# Reading a Two-Helix Interface on a DUF523 Domain Protein

The target is a bacterial DUF523 domain-containing protein, and the binder is a 66-residue minibinder. Every structure and every outcome here is computed from models; none has been tested in the laboratory.

Target sequence: MARRSRRLILLAHCILNQNAVVQPLARAPAVLQGVVSACVEAGVGLLQLPCPEMVARGPERAQDDRRGYDNDAYRALCRNLLAPLVAQVRAYRDAGYEVVGLVGIGNSPSCGLDTTNEGGARPGRGVFMEELLALLPELEGRYLEVPRRYGQDPAVTAAFDVRLQSFCAKGDLP

Starting design: MEKYKKLFLEAAQHPDPSEAFLRLEEVFSDFWEEWRAQGGTDKKAYKEIQDFASGVFDRVYERLAQ

Folding the sequences together gives this model.
């Protein structure tokens, strides 16, 4: 077996750095360890996304939702932050590496994939993920969301970690 | 705004930490919506409540870990 797995997964920034979350909403001191462990056990390299909210507004920012983030300036910032990452992803794929998929944050106004926040939780996608999927449309349908209650409900947490490990094991699917 | 500090403490008293988190998040959301409705400009008041809430969340996480 080759030393390098040639497999990687894209993770929302705060999965690997909870310091980027709006202060009272962080779910762990540093990292979502269960998410990291599931990916590591599946032999998948971790590619961390930038945090557009932290870059735009800083680590002490107030909570906001899509009403505050859905504008041209923020979307341009998102695209600028994504450009070097997208170039990396394309280089990996051109070399025959497997990009297993993407993990977002359920209900996030920036990093949600099937659920977001706009005057409350709703079906939809976060602004940053809309820009990401426009640049890497091959990731459509190849993603999971960290659920709202992750880190707060042991059953939800355990079920997601199992689902993620299974998701990473099925990374040869389109 | 001081009413939210009492609401956070009441929410945190729920014997099931998972339920306490849900109630804490509802209180924080209610606070945030009221703060936003008042213009979203009093950053000192926001930070005071945010810091208080964060301390209360931390205590519930400590209970969950035990």
């Amino acid at each position: 077996m080759a030393r390098r797995s040639r497999r990687l997964i894209l993770l929302a920034h705060c999965i690997l750095n909870q310091n980027a979350v709006v202060q009272p909403l962080a779910r762990a001191p540093a990292v979502l360890q269960g998410v990291v462990s599931a990916c590591v056990e599946a032999g998948v390299g971790l590619l961390q996304l930038p945090c557009p909210e932290m870059v735009a507004r800083g680590p002490e920012r107030a909570q906001d939702d899509r009403r505050g983030y859905d504008n041209d300036a923020y979307r341009a910032l998102c695209r600028n932050l994504l450009a070097p990452l997208v170039a990396q992803v394309r280089a990996y794929r051109d070399a025959g590496y497997e990009v297993v998929g993407l993990v977002g944050i359920g209900n996030s106004p920036s990093c949600g994939l099937d659920t977001t926040n706009e005057g409350g939780a709703r079906p939809g996608r976060g602004v940053f993920m809309e820009e990401l999927l426009a640049l890497l449309p091959e990731l459509e349908g190849r993603y999971l969301e960290v659920p709202r209650r992750y880190g707060q409900d042991p059953a939800v947490t355990a079920a997601f970690d199992v689902r993620l490990q299974s998701f990473c094991a099925k990374g040869d699917l389109p | 705004m001081e009413k939210y500090k009492k609401l956070f403490l009441e929410a945190a008293q729920h014997p099931d930490p998972s339920e306490a988190f849900l109630r804490l998040e509802e209180v924080f959301s209610d606070f945030w919506e009221e703060w936003r409705a008042q213009g979203g400009t009093d950053k000192k008041a926001y930070k005071e409540i945010q810091d208080f809430a964060s301390g209360v969340f931390d205590r519930v996480y400590e209970r969950l870990a035990q």

## How the starting design sits

The binder touches the target mainly through its helices 2 and 3, which meet several target loops. Three regions matter.

At one end, helix 2 places Ser18, Phe21, Leu22 and Glu25 near the target's Arg148, Arg149 and Gln152. Tyr61 and Leu64 of helix 3 also reach Gln152.

In the middle, the binder's Phe28, Gln50, Ser54 and Phe57 lie against the target's Gln23 or Pro24, or both. Asp51 hydrogen-bonds to Gln23.

At the other end, Trp32 covers the target's Gln63, Asp64 and Asp65, while Glu33 forms a salt bridge with Arg67. Trp35 and Tyr46 rest on Ala62, and Tyr46 also hydrogen-bonds to the backbone of Gln63.

Each mutant below is compared with the working design, meaning the best one so far.

## Helix 2, from Arg67 to Gln152 of the target

What happens when the acidic residue at position 33 of helix 2 becomes aromatic, Glu33→Tyr?

Result: The mutant ranks worse, and the starting design remains the working design. Glu33 pairs with the target's Arg67, though it also sits near the like-charged Asp65. Tyr33 instead lies against Gly119 and hydrogen-bonds to the backbone of Gly120. The binder's Arg36 also loses its contact with Arg67. The likely cost is the lost charge pairing, which an uncharged tyrosine cannot replace.

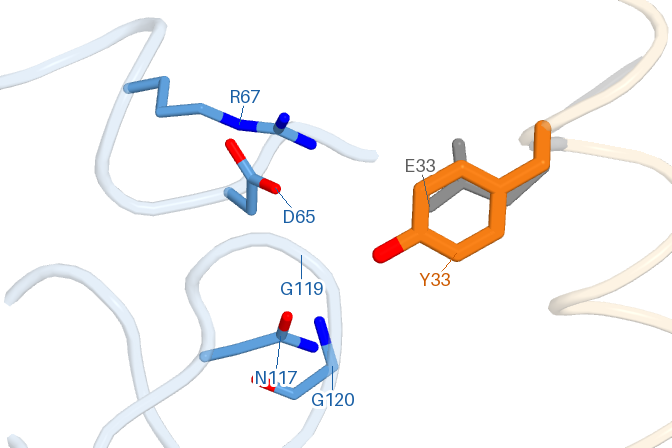
Glu33→Tyr, with the old side chain in gray, the new one in orange, and the target's Asp65, Arg67, Asn117, Gly119 and Gly120 in blue. These views use one predicted model apiece and draw its polar contacts as dashes; the description keeps to bonds found in a majority of the models.

Can the binder take a hydroxyl on helix 2 and a positive charge on helix 3 together, Phe21→Tyr/Gln50→Lys?

Result: This double mutant is computed to be strongly unfavorable and is set aside. In the working design, Phe21 covers the target's Gln152, while Gln50 hydrogen-bonds to Gln23 and touches Pro24. The model finds no reliable placement for the mutant, so there are no new contacts to read, and the two mutations cannot be told apart.

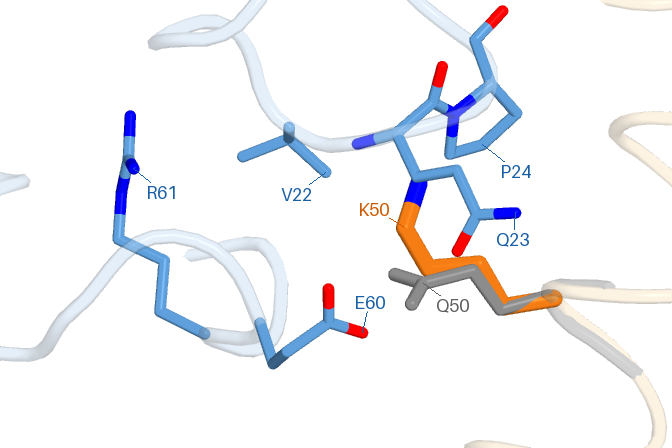
Gln50→Lys, with the mutant laid onto the earlier design's pose, near the target's Val22, Gln23, Pro24, Glu60 and Arg61.

Does position 22 of helix 2 need its greasy side chain, or will Leu22→His do?

Result: The calculation sees almost no difference, and the working design stands. Leu22 rests on the target's Arg149, whereas His22 only grazes Arg148 and Arg149. On helix 3, Ser54 gains a hydrogen bond to Gln23 as Gln50 loses one. The leucine's contact seems to contribute little.

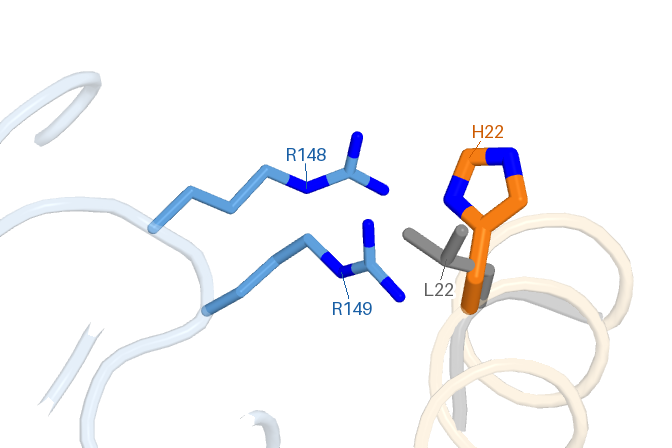
Leu22→His beside the target's Arg148 and Arg149.

## Helix 3, along Gln23, Pro24 and Ala62 of the target

What does a longer polar side chain do on helix 3, in Ser54→Gln?

Result: The mutant is favored by the calculation and becomes the new working design. Position 54 touches the target's Gln23 and Pro24 both before and after. The neighboring Gln50 changes more: its backbone now hydrogen-bonds to Gln23, and its side chain bonds to Gln23's backbone instead of its side chain, while its contact with Pro24 goes. A plausible reason is that glutamine's extra length suits this polar spot better than the small serine.

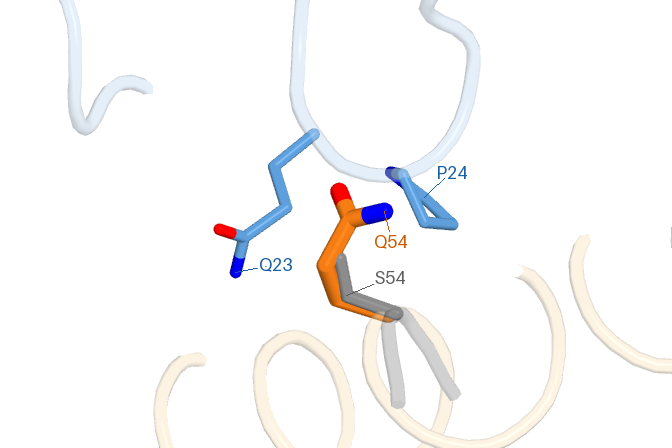
Ser54→Gln beside the target's Gln23 and Pro24.

Is Tyr46 of helix 3 there for its bulk alone, so that Tyr46→Leu would serve?

Result: No; the mutant ranks far worse, and Tyr46 stays. Leu46 still rests on the target's Ala62, but the hydrogen bond to the backbone of Gln63 is gone. Trp35 also loses Ala62, and Gln50 loses its backbone hydrogen bond to Gln23. The missing hydroxyl probably matters, since leucine's side chain cannot hydrogen-bond.

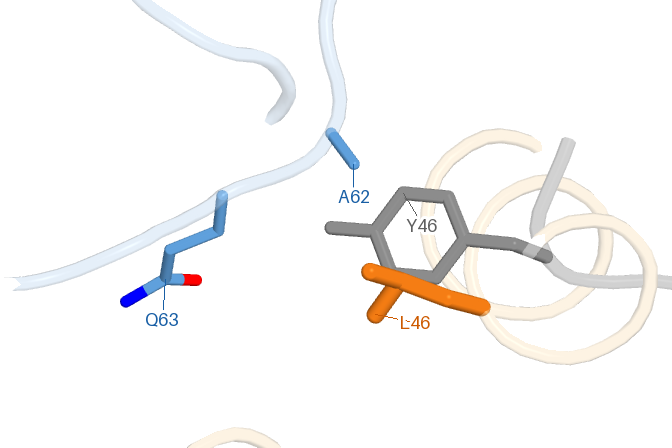
Tyr46→Leu beside the target's Ala62 and Gln63.

## Helix 2 again, from Glu19 to Arg36

Must position 21 of helix 2 be aromatic, or can it be flexible, as in Phe21→Met?

Result: The two rank about level, so Phe21 is kept. Both side chains cover the target's Gln152. Elsewhere, Ser18 gains a hydrogen bond to Arg149 and Phe57 touches Leu25, while Ser18 loses Asp153 and Leu64 loses Pro154. Methionine is also large and nonpolar, which may be why little changes.

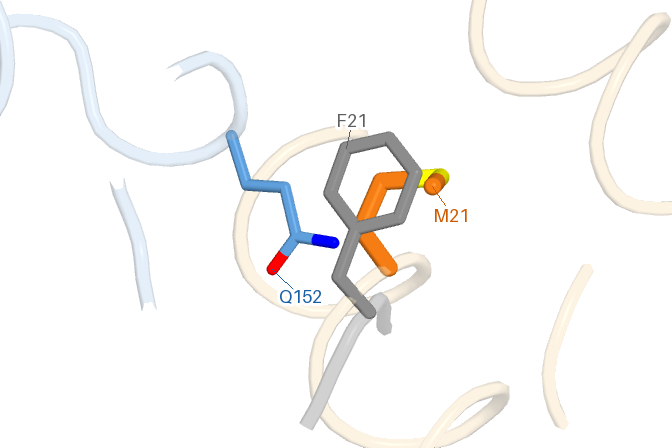
Phe21→Met beside the target's Gln152.

What if two helix 2 side chains change at once, in Leu22→Gln/Arg36→His?

Result: The pair is computed to be unfavorable and is not carried forward. Gln22 still lies on the target's Arg149. Arg36, however, gives up a salt bridge with Asp64 and its contact with Arg67, and His36 holds nothing steadily. The binder's Glu33 also loses its salt bridge with Arg67, and Ser18 its contact with Asp153. Fewer charge pairs fit the poorer rank, but the test does not separate the two mutations.

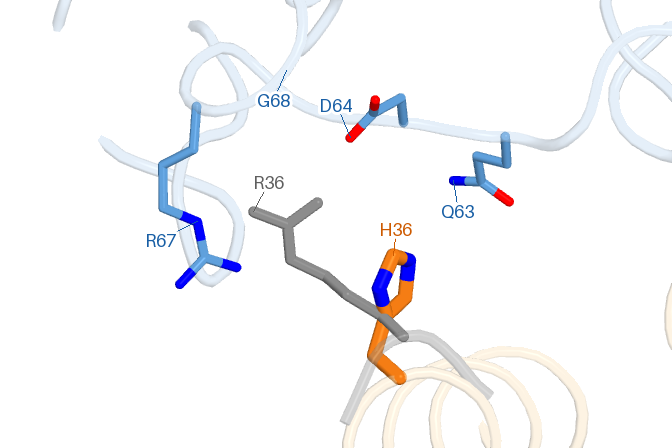
Arg36→His near the target's Gln63, Asp64, Arg67 and Gly68.

Does the negative charge at position 19 of helix 2 matter, or can it be neutralized with Glu19→Gln?

Result: The calculation barely distinguishes them, and Glu19 remains. Glu19 only brushes the target's Arg149, and Gln19 has no lasting contact. Gln50 loses its backbone hydrogen bond to Gln23. So marginal a contact probably has little to lose.

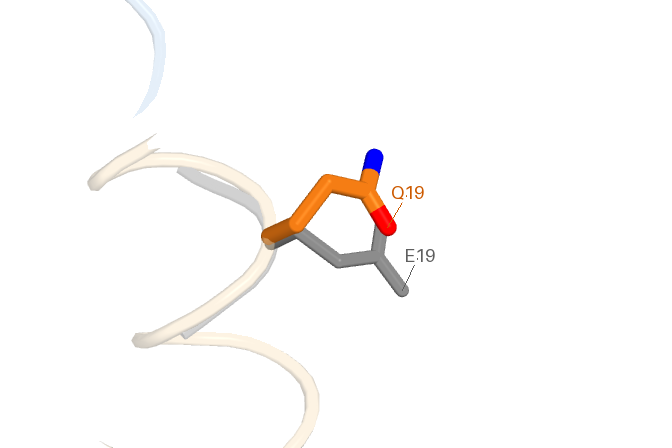
Glu19→Gln, with no target residue close enough to be drawn.

## The middle of helix 3 and the start of helix 2

Can the aromatic residue at position 57 of helix 3 be exchanged for a charged one, Phe57→Lys?

Result: The mutant is strongly disfavored by the calculation, and Phe57 stays. Phe57 rests on the target's Pro24. With lysine the binder settles in a different pose, where Lys57 lies only loosely near Gln63, Asn117, Gly119 and Gly120. A charged side chain is probably a poor substitute for a nonpolar ring against proline.

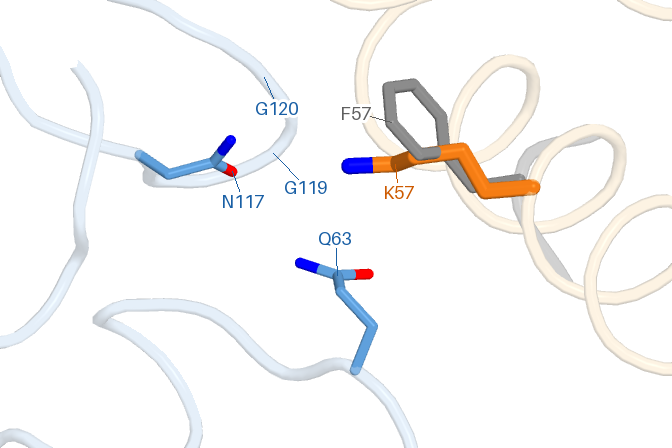
Phe57→Lys, with the old binder laid onto the new pose, near the target's Gln63, Asn117, Gly119 and Gly120.

What if helix 2 is trimmed at two neighboring positions, Phe21→Leu/Leu22→Gly?

Result: The double mutant ranks better, and both mutations enter the working design. Leu21 still covers the target's Gln152, while Gly22 only skims Arg149 and Gln152. Ser18 gains a hydrogen bond to Arg149 but loses Asp153, Phe28 loses Gln63, and Tyr61 loses its bond to the backbone of Ala26. These contacts do not account for the gain, and the pair leaves each mutation's share unknown.

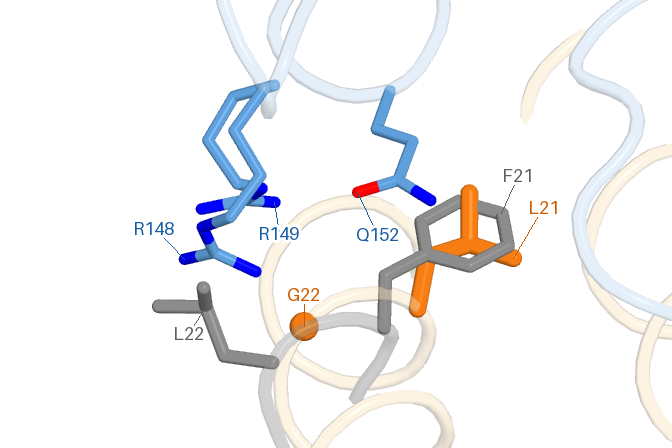
Phe21→Leu/Leu22→Gly beside the target's Arg148, Arg149 and Gln152.

## Around Gln23 and Gln63 of the target

Is a shorter amide enough at position 50 of helix 3, in Gln50→Asn?

Result: Yes, according to the calculation, which favors the mutant; Asn50 joins the working design. Asn50 keeps both hydrogen bonds to the target's Gln23, one from its own backbone and one from its side chain to Gln23's backbone. It gives up a bond to the backbone of Arg61. Phe28 now touches Leu25 and Gln63, while Ala53 loses Pro24. The shorter side chain may simply fit more neatly.

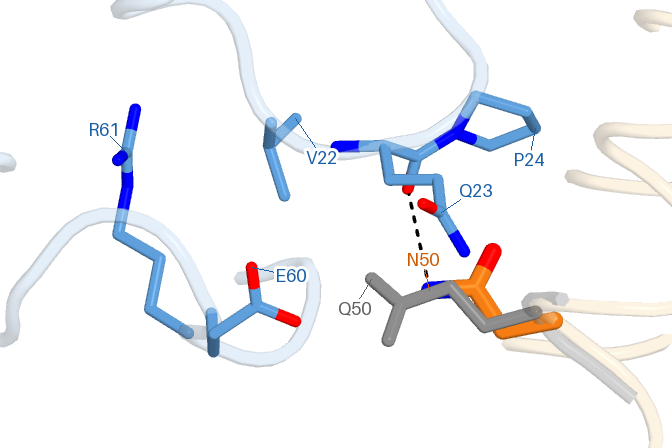
Gln50→Asn near the target's Val22, Gln23, Pro24, Glu60 and Arg61.

How does the binder respond to one mutation on each helix, Ser18→Asp/Tyr46→Asn?

Result: The pair ranks far worse and is dropped. Ser18 had hydrogen bonds to the target's Arg149 and to the backbone of Gln152, and Tyr46 had Ala62 and the backbone of Gln63. No trustworthy pose emerges for the mutant. Losing Tyr46 could be enough, given the leucine result, but the share of Asp18 is unknown.

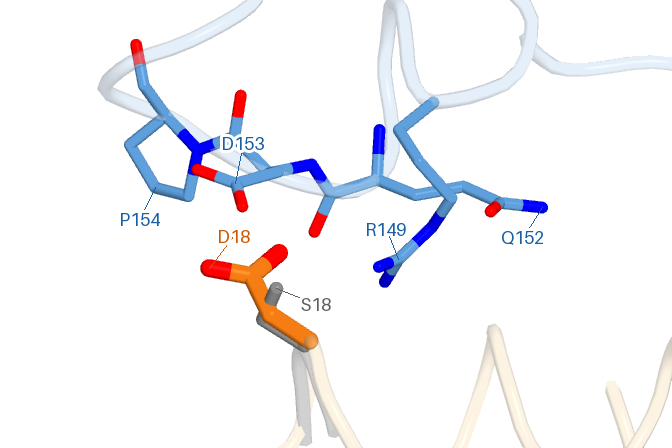
Ser18→Asp, with the mutant laid onto the earlier design's pose, near the target's Arg149, Gln152, Asp153 and Pro154.

Can two adjacent helix 2 residues be simplified together, Trp32→Met/Glu33→Ala?

Result: This mutant is computed to be highly unfavorable, and the working design is unchanged. Trp32 covers the target's Gln63, Asp64 and Asp65 and hydrogen-bonds to Gln63's backbone; Glu33 pairs with Arg67. The mutant again lacks a dependable pose, so neither mutation can be singled out.

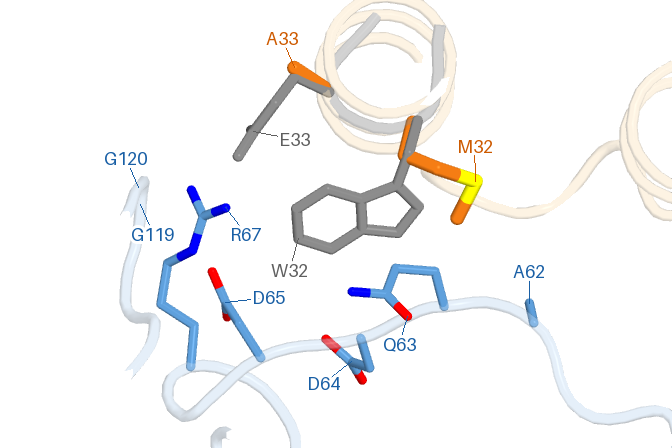
Trp32→Met/Glu33→Ala, with the mutant laid onto the earlier design's pose, near the target's Ala62, Gln63, Asp64, Asp65, Arg67, Gly119 and Gly120.

And if only the tryptophan changes, to a smaller ring that can still hydrogen-bond, Trp32→His?

Result: The calculation disfavors this strongly too, and Trp32 stays. His32 keeps the hydrogen bond to the backbone of the target's Gln63 and still touches that residue, but contact with Asp64 and Asp65 is lost. The hydrogen bond alone is evidently not enough in the model; the tryptophan's larger surface likely matters.

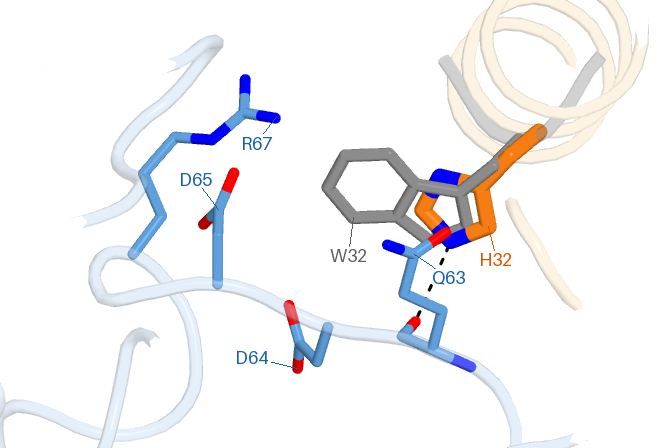
Trp32→His near the target's Gln63, Asp64, Asp65 and Arg67.

What follows from swapping an acid for an aromatic on helix 2 and an amide for a base on helix 3, Glu25→Phe/Asn50→Lys?

Result: The double mutant ranks worse and goes no further. Phe25 touches the target's Leu25 and Arg148, but Glu25's salt bridge with Arg148 and hydrogen bond to Gln152 disappear. Lys50 gains a salt bridge with Glu60 and a bond to its backbone, yet loses both hydrogen bonds to Gln23. Phe28 loses Gln63, and Asp51 loses Gln23. The new charge pair does not offset the combined losses, whose separate weights are unknown.

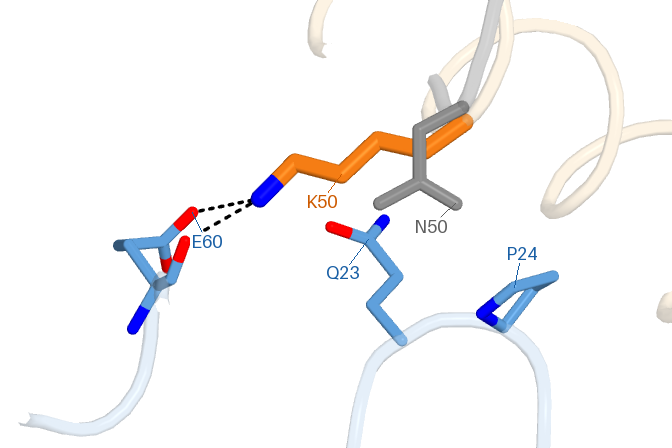
Asn50→Lys near the target's Gln23, Pro24 and Glu60.

## The ends of the helices, by Arg149 and Gln152 of the target

Near the end of helix 3, does the shape of a nonpolar side chain matter, in Leu64→Met?

Result: Hardly at all; the mutant ranks about the same, and Leu64 is retained. Either residue rests on the target's Gln152, and Asn50 gains a hydrogen bond to Gln23's side chain. The similar size and polarity of the two probably explain the small effect.

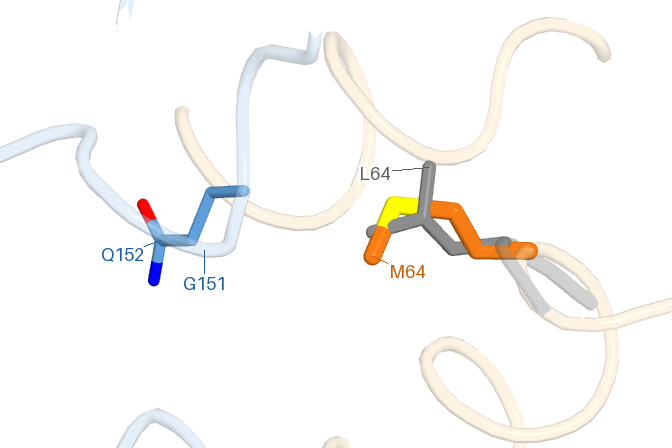
Leu64→Met beside the target's Gly151 and Gln152.

What is a single hydroxyl worth on helix 3, in Tyr61→Phe?

Result: The mutant is computed to be unfavorable, so Tyr61 stays. Phe61 still covers the target's Gln152 but no longer hydrogen-bonds to it. Since the ring is retained, the lost hydrogen bond is the likeliest cause.

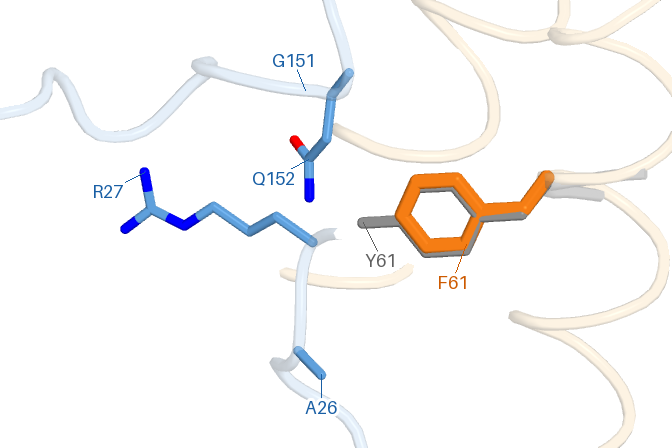
Tyr61→Phe near the target's Ala26, Arg27, Gly151 and Gln152.

Does the small polar side chain at the start of helix 2 earn its place, or will Ser18→Ala do?

Result: The calculation finds the two nearly equal, and Ser18 is kept. Ala18 loses the side chain's hydrogen bonds to the target's Arg149 and to the backbone of Gln152. The bond from the binder's own backbone to Arg149 survives, which may be why so little changes.

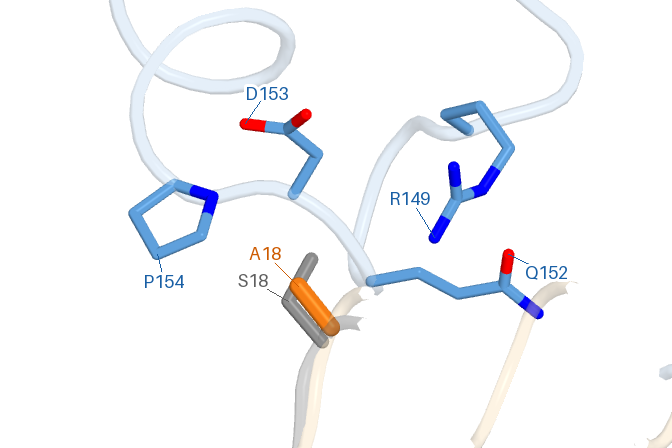
Ser18→Ala near the target's Arg149, Gln152, Asp153 and Pro154.

## The best design

The overall best design carries Phe21→Leu, Leu22→Gly, Gln50→Asn and Ser54→Gln. It is computed to be far more favorable than the starting design, and its interface is modeled with confidence.

Final design: MEKYKKLFLEAAQHPDPSEALGRLEEVFSDFWEEWRAQGGTDKKAYKEINDFAQGVFDRVYERLAQ

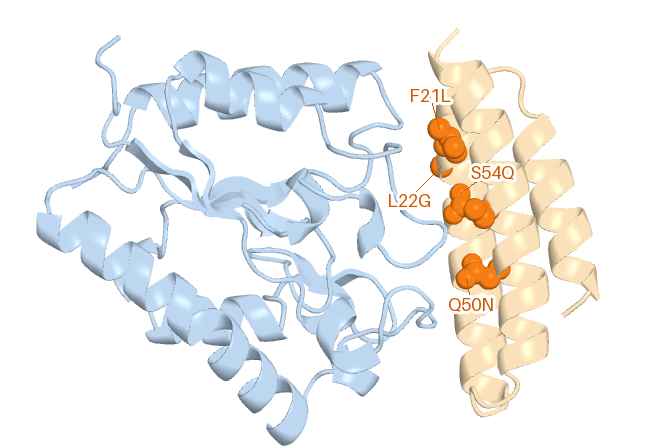
The whole final complex, with the target in pale blue, the binder in pale orange, and the side chains that differ from the start as orange spheres.

## What this target wants from a binder

The predictions favor a broad aromatic that can also hydrogen-bond at position 32, over the target's Gln63, Asp64 and Asp65. Histidine alone ranks far worse there, and methionine fails in a pair. Position 46 favors tyrosine, which combines contact with Ala62 and a hydrogen bond to Gln63's backbone; leucine alone is strongly disfavored. Position 61 also favors tyrosine over phenylalanine, for its bond to Gln152.

Against Pro24, position 57 favors a nonpolar aromatic over lysine, the only alternative tried. Around Gln23, the predictions favor amides: asparagine at 50 and glutamine at 54. Lysine at 50 appears only in losing pairs, so its own effect is unsettled, but it is a doubtful choice.

Charge should match the target's arginines. Glutamate at 33, facing Arg67, outranks tyrosine. Glutamate at 25, facing Arg148, and arginine at 36, near Asp64 and Arg67, also look worth keeping, although their replacements were tested only in pairs.

Other positions are more forgiving. Position 21 accepts phenylalanine or methionine over Gln152, and leucine appears there in a winning pair. Position 22 seems not to need a large side chain. Glutamine at 19, methionine at 64 and alanine at 18 change little, so these are places to adjust other properties with less predicted risk to binding.